Client: My target is an archaeal WGR domain-containing protein, and my binder is a nanobody. What chemical problem does the site pose?

Target sequence: MKSSRKVGRRDEAMMNKKDEEMKKQVIFMYSTVHLLKKDKIRFYYALKGRDGKTGIVKRYQVEQLGRTVLFVEEKYAKEVHDFLNYWKCKYTTKEVFLKE

Starting nanobody: QVQLVETGGGLVQPGGSLRLSCTASGFPINKYVMNWVRQAPGKGLEWLSLISVKKNRMSYADSVKGRFTISRDNAKNTLYLQMNSLQPDDTAVYFCARFAMYDSDNDFNPFDHWGQGTQVTVSS

Modelled complex:
Amino acid sequence: MKSSRKVGRRDEAMMNKKDEEMKKQVIFMYSTVHLLKKDKIRFYYALKGRDGKTGIVKRYQVEQLGRTVLFVEEKYAKEVHDFLNYWKCKYTTKEVFLKE
Amino acid sequence: QVQLVETGGGLVQPGGSLRLSCTASGFPINKYVMNWVRQAPGKGLEWLSLISVKKNRMSYADSVKGRFTISRDNAKNTLYLQMNSLQPDDTAVYFCARFAMYDSDNDFNPFDHWGQGTQVTVSS
């Protein structure tokens, strides 16, 4: 894992002042290839809801950026982790910074 | 046929700037989430930035935020990456890539099309 990068040359506290104005988001890239077709349907209904108001994308303001790509504020990332783990999906995550 | 062609790479001194272009053909670039990804020598792929379909929202990896700016010109069907304050560890092949909308047979790979890449070398 190459995520153990040192930050020794930078004062992280000083640099983080501007970074706190950019909202931290998490990108989830997941797979459902392990699911039977009937379970894929149940997965997508749990993800999006049948009426658009009961699925996790509405509940936690998750944006779907592609078929298997979810985008969510960091504060709701745990809920997406829990959802994907419940369905036993393999997935990767990437912390990103939204500029608005 | 969908095609992505990157241009604008080259050799630059530390602290310098480059602007990469990615011209798309076969699809309108504003209808897909478009990404920049790089691969340093001997390393894996590193995602850098995306621009969303709706709201023109732009997101960045920590390693490039504040230095790189993604944008697009829909009339030219072209994606851009403005890279400022370049350092030697920004040396890599830079790719533009498109998120898939319909790939049910390969769910784990979110990208369905890649450009050939353009080399950026940061060296004094």

Consultant: Its strands expose hydrophobic side chains among charged residues and open backbone groups. A binder has to cover the greasy surface while finding partners for any polar groups it buries. All structures and outcomes here are computed predictions about the interface, not measurements. Numbering runs sequentially along each chain, without an antibody scheme.

Client: Each round alters the parent sequence, meaning the best design so far. What does R57W in CDR2 do?

Consultant: The modelled interaction gets weaker, so Arg57 stays. Arginine forms a salt bridge with target Glu63 and rests against Leu98. Tryptophan reaches target Ile27, Leu65, Phe71, Val96 and Leu98, but the bridge goes, and binder Leu50 and Ser59 lose hydrophobic contacts. The ring may be displacing its neighbours.

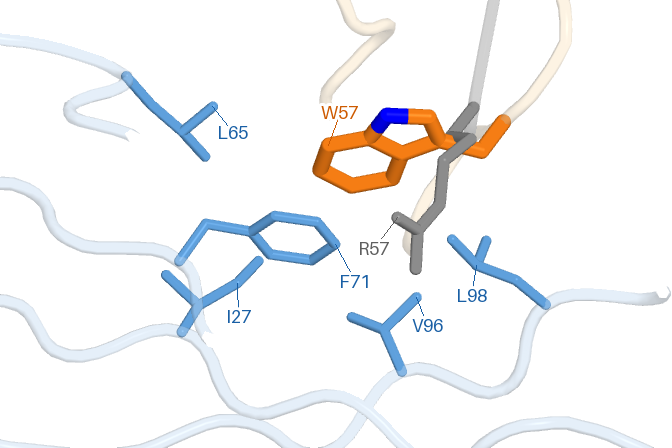
R57W, with the old binder overlaid on the new pose, shows the old side chain in gray, the new in orange, and target Ile27, Leu65, Phe71, Val96 and Leu98 in blue. Only one of the repeated predictions is pictured each time, with dashes for its possible hydrogen bonds; some don't hold up in repeat predictions, and the text doesn't count them.

Client: What about M101S in CDR3?

Consultant: It strengthens the modelled interaction and enters the parent sequence. Both residues only graze target Gly66 and Arg67. However, binder Phe99 now meets target Met29, binder Tyr102 meets target Gln64, and binder Ser104 gains a backbone hydrogen bond to target Arg67, although binder Phe108 loses contacts. A smaller side chain probably lets the loop settle differently.

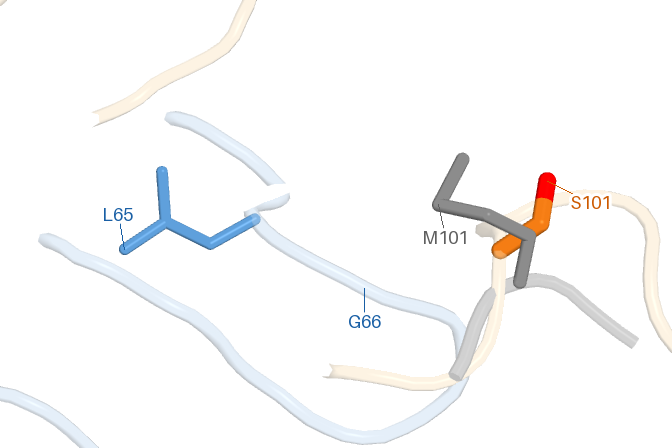
M101S beside target Leu65 and Gly66.

Client: And Y102Q, next door?

Consultant: The modelled interaction is about the same, and Tyr102 remains. Glutamine keeps the contact with target Gln64, hydrogen bonds to its backbone and touches Gly66, while binder Lys65 leaves target Met22. The new bond may only repay the cost of shedding water.

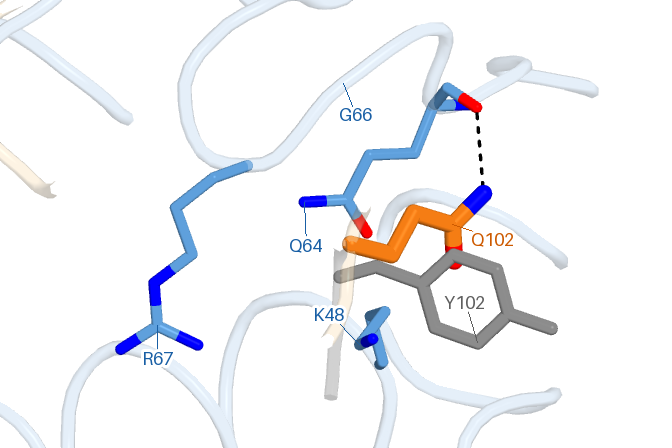
Y102Q with target Lys48, Gln64, Gly66 and Arg67.

Client: How does R57K fare?

Consultant: Predicted binding holds level, so arginine stays. In this parent sequence it bridges to target Glu63 and Glu100. Lysine lies against target Leu98 and Glu100 without either salt bridge, suggesting that a long, positive side chain matters more than the exact pairing.

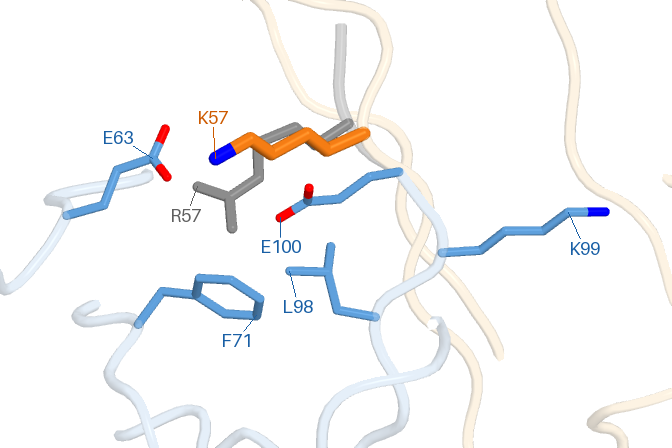
R57K near target Glu63, Leu98 and Glu100.

Client: And R57D?

Consultant: The modelled interaction becomes much weaker, and the mutation is dropped. Both salt bridges and the contact with target Leu98 vanish, with nothing steady replacing them. Aspartate is short, and the target's glutamates probably repel it.

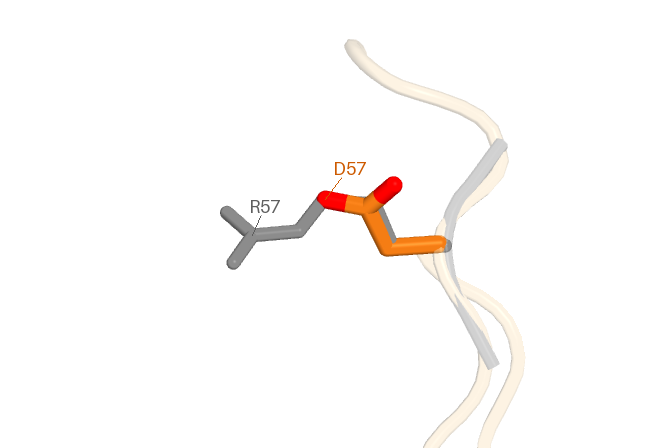
R57D, with the old binder overlaid on the new pose and no target residue near enough to draw.

Client: What happens with S59V, also in CDR2?

Consultant: The modelled interaction gets stronger, and Val59 is carried forward. Either residue sits against target Phe71 and Val96, but valine offers methyl groups in place of a hydroxyl, which likely suits this greasy patch. Elsewhere, binder Arg57 gains target Phe71, and CDR3 both gains and loses contacts.

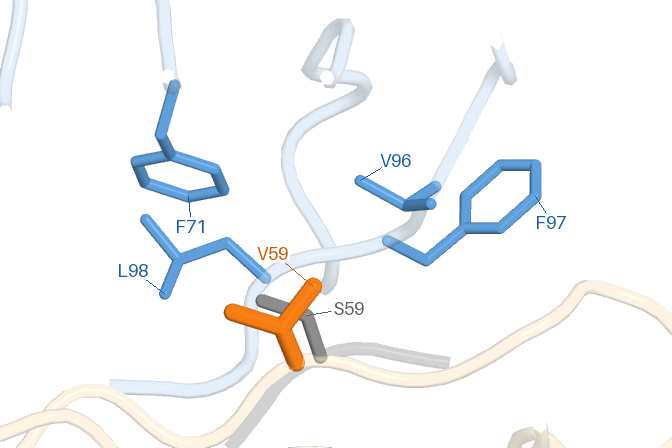
S59V with target Phe71, Val96, Phe97 and Leu98.

Client: Back in CDR3, what does Y102V give?

Consultant: A stronger modelled interaction, so it joins the parent sequence. Tyrosine hydrogen bonds to target Gln64 and touches Arg67, whereas valine nestles against Gln64 and Gly66. Binder Phe99 regains target Met29, and binder Asp107 regains a backbone hydrogen bond with target Thr32, though some other contacts lapse. Since glutamine made little difference in an earlier parent sequence, valine's compact, branched shape may be what helps.

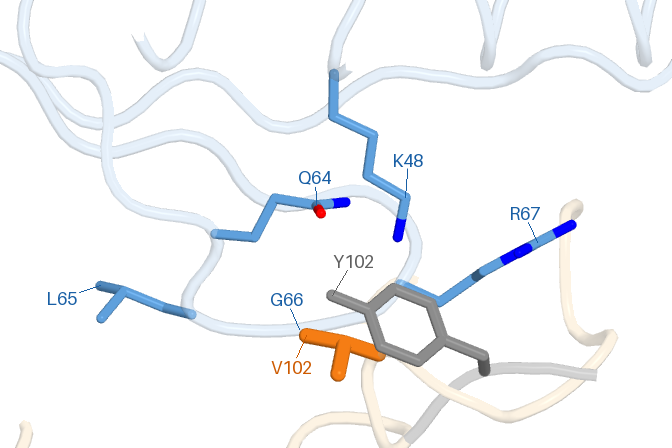
Y102V near target Gln64, Leu65, Gly66 and Arg67.

Client: How about S104Y in the same loop?

Consultant: This weakens the modelled interaction, so Ser104 is retained. Its backbone hydrogen bond to target Arg67 gives way to a glancing touch, and binder Arg57 loses its bridge to target Glu100. Accommodating the ring may shift the wider pose.

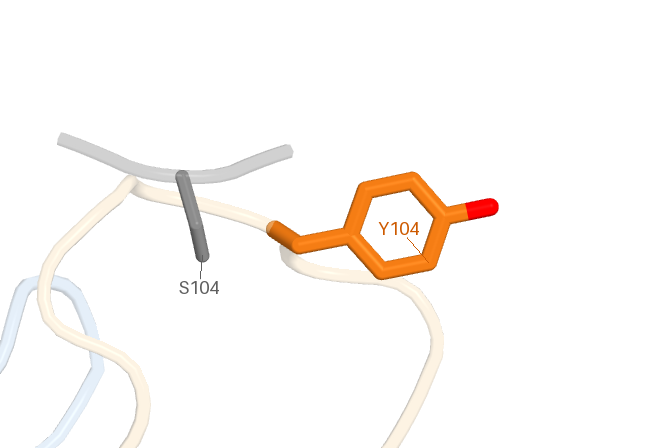
S104Y, with the old binder superimposed on the new pose and no target residue within drawing range.

Client: What does L50K do in CDR2?

Consultant: The modelled interaction is far weaker, and leucine stays. Leu50 lies against target Leu65, but the lysine variant has no reliably predicted pose, so its contacts cannot be read. Burying a charge against hydrophobic surface is a plausible cause.

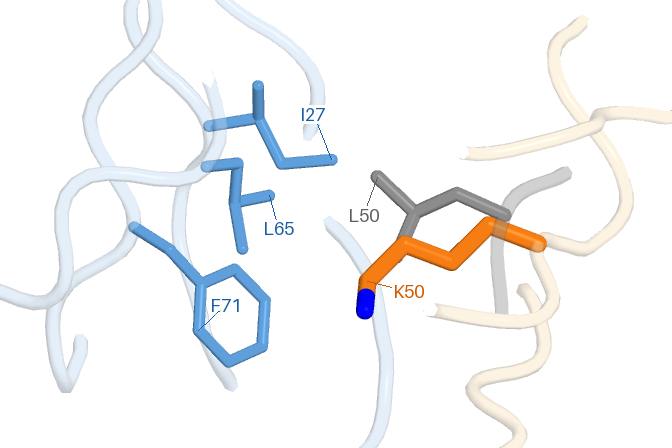
L50K with target Ile27, Leu65 and Phe71.

Client: And D107P in CDR3?

Consultant: The modelled interaction weakens, so the parent sequence stands. Asp107 forms salt bridges with target Lys40 and Arg67, plus the backbone bond with Thr32. Proline, lacking both the charge and a backbone NH, merely brushes target Thr68. Binder Ala100 also loses its backbone bond with target Arg67, suggesting the disturbance spreads along the loop.

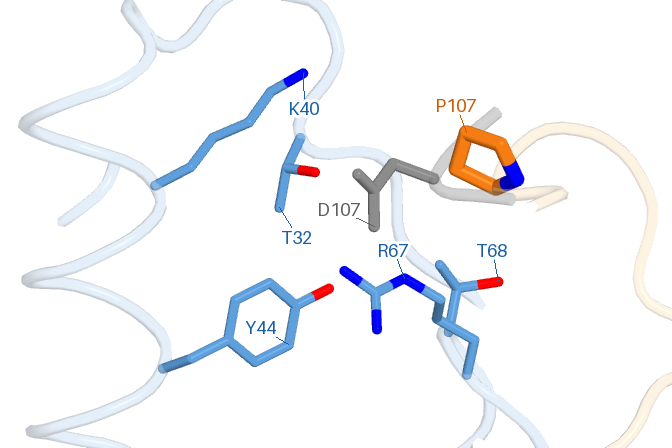
D107P among target Thr32, Lys40, Tyr44, Arg67 and Thr68.

Client: What is the effect of V33T in CDR1?

Consultant: The modelled interaction is essentially unchanged, and valine is kept. Threonine has a similar shape, preserves the contact with target Leu65 and adds a hydrogen bond to its backbone. That bond perhaps just offsets burying a hydroxyl.

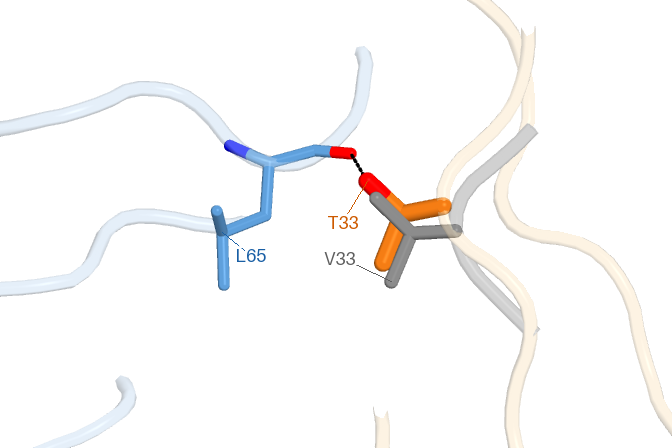
V33T beside target Leu65.

Client: And M58L in CDR2?

Consultant: Predicted binding stays about where it was, so Met58 remains. Both residues make a backbone-to-backbone hydrogen bond with target Lys99, which probably explains why this side-chain swap matters little.

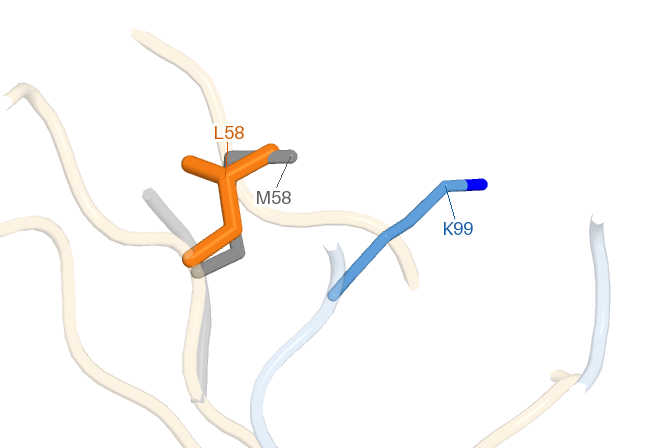
M58L beside target Lys99.

Client: How does P110E in CDR3 come out?

Consultant: With a weaker modelled interaction, so it is set aside. Proline touches target Met29, while glutamate touches both Met29 and Val69, but that puts a charge on nonpolar surface. Binder Asp107 also loses its bond with target Thr32, perhaps because proline was bracing the loop.

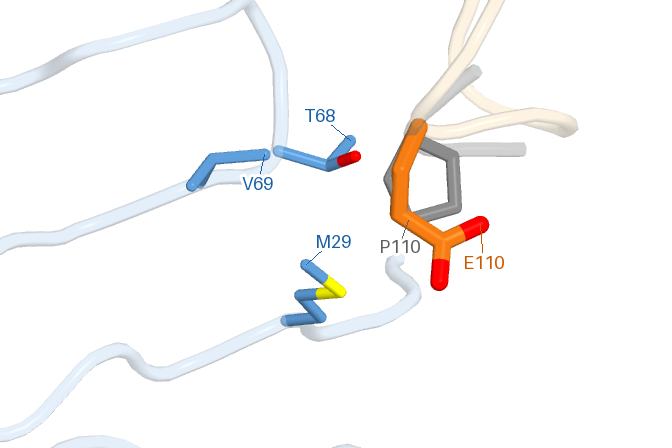
P110E with target Met29, Thr68 and Val69.

Client: What about F108E, nearby?

Consultant: There is no appreciable change in the modelled interaction, and Phe108 stays. Either side chain leans on the target's Val33. The ring seems dispensable, possibly because this position is exposed enough to keep a charge hydrated.

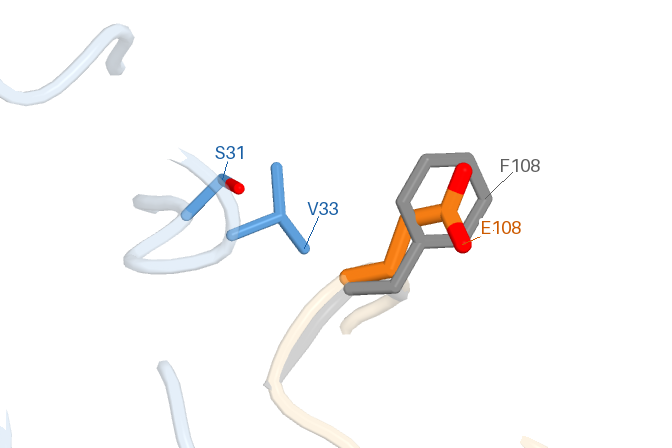
F108E near target Ser31 and Val33.

Client: And N109R, between those two?

Consultant: The modelled interaction gets much weaker, so Asn109 is kept. Asparagine only skims target Thr68, and arginine finds no lasting partner, so direct contacts don't explain the size of the drop. Binder Asp107 loses its bond with target Thr32, and binder Arg57 its bridge to target Glu100, hinting at an indirect effect on the pose.

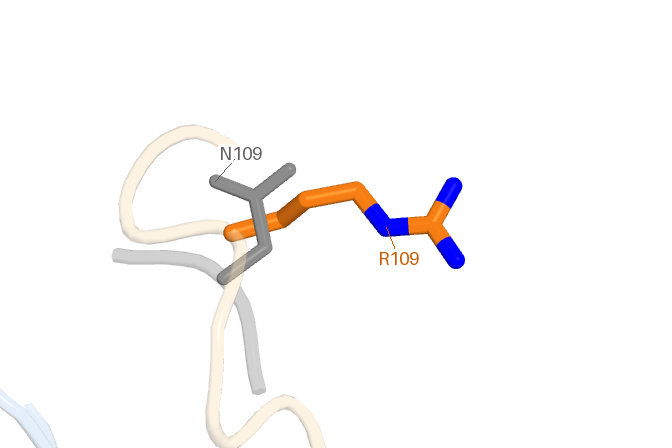
N109R, with no target residue close enough to show.

Client: What does V33M do in CDR1?

Consultant: It greatly weakens the modelled interaction, and valine stays. Methionine still touches target Leu65, but binder Phe99 loses that residue, binder Trp47 loses target Ile27, and binder Ala100 loses its backbone bond with target Arg67. With threonine tolerated, the likely trouble is crowding by a longer side chain.

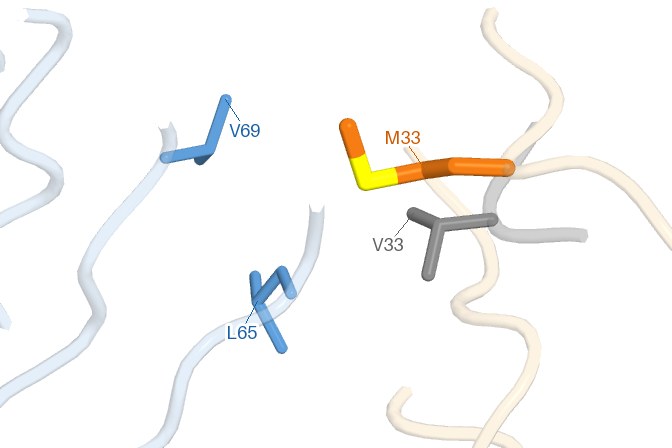
V33M with target Leu65 and Val69.

Client: Which design ranks highest overall?

Consultant: The one carrying M101S, S59V and Y102V. Its modelled interaction is far stronger than the starting nanobody's, and its interface is confidently predicted.

Final sequence: QVQLVETGGGLVQPGGSLRLSCTASGFPINKYVMNWVRQAPGKGLEWLSLISVKKNRMVYADSVKGRFTISRDNAKNTLYLQMNSLQPDDTAVYFCARFASVDSDNDFNPFDHWGQGTQVTVSS

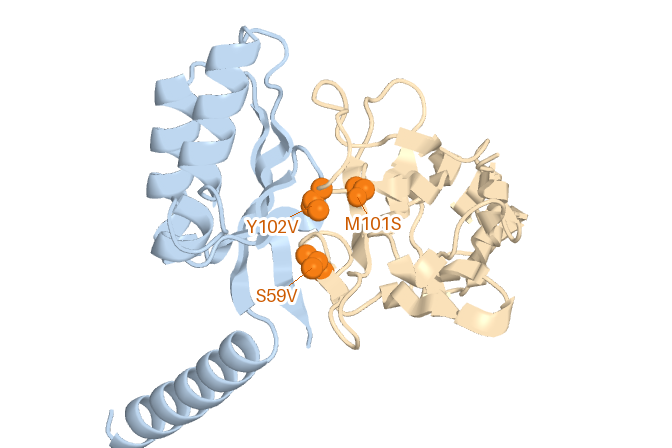
The whole final complex, with the target pale blue, the binder pale orange and the side chains that differ from the start as orange spheres.

Client: So what does this target want from a binder?

Consultant: The predictions favor well-fitted hydrophobic cover for its strands. Binder Val33, Leu50 and Phe99 gather around target Leu65. Framework Trp47 covers target Ile27 and Val96, binder Val59 meets target Phe71 and Val96, and binder Pro110 and Phe111 rest on target Met29.

Around that core, they favor a long, positive side chain at binder position 57, near the target's glutamates, and aspartate at 107, facing target Lys40 and Arg67. Backbone hydrogen bonds from binder positions 58, 60, 100, 104 and 107 complete the fit, with compact residues preferred at 33, 101, 102 and 104.

They disfavor lysine at 50, aspartate or tryptophan at 57, methionine at 33, tyrosine at 104, proline at 107, arginine at 109 and glutamate at 110. An added contact or hydrogen bond need not improve predicted binding, so judge each mutation by what its neighbours gain or lose as well.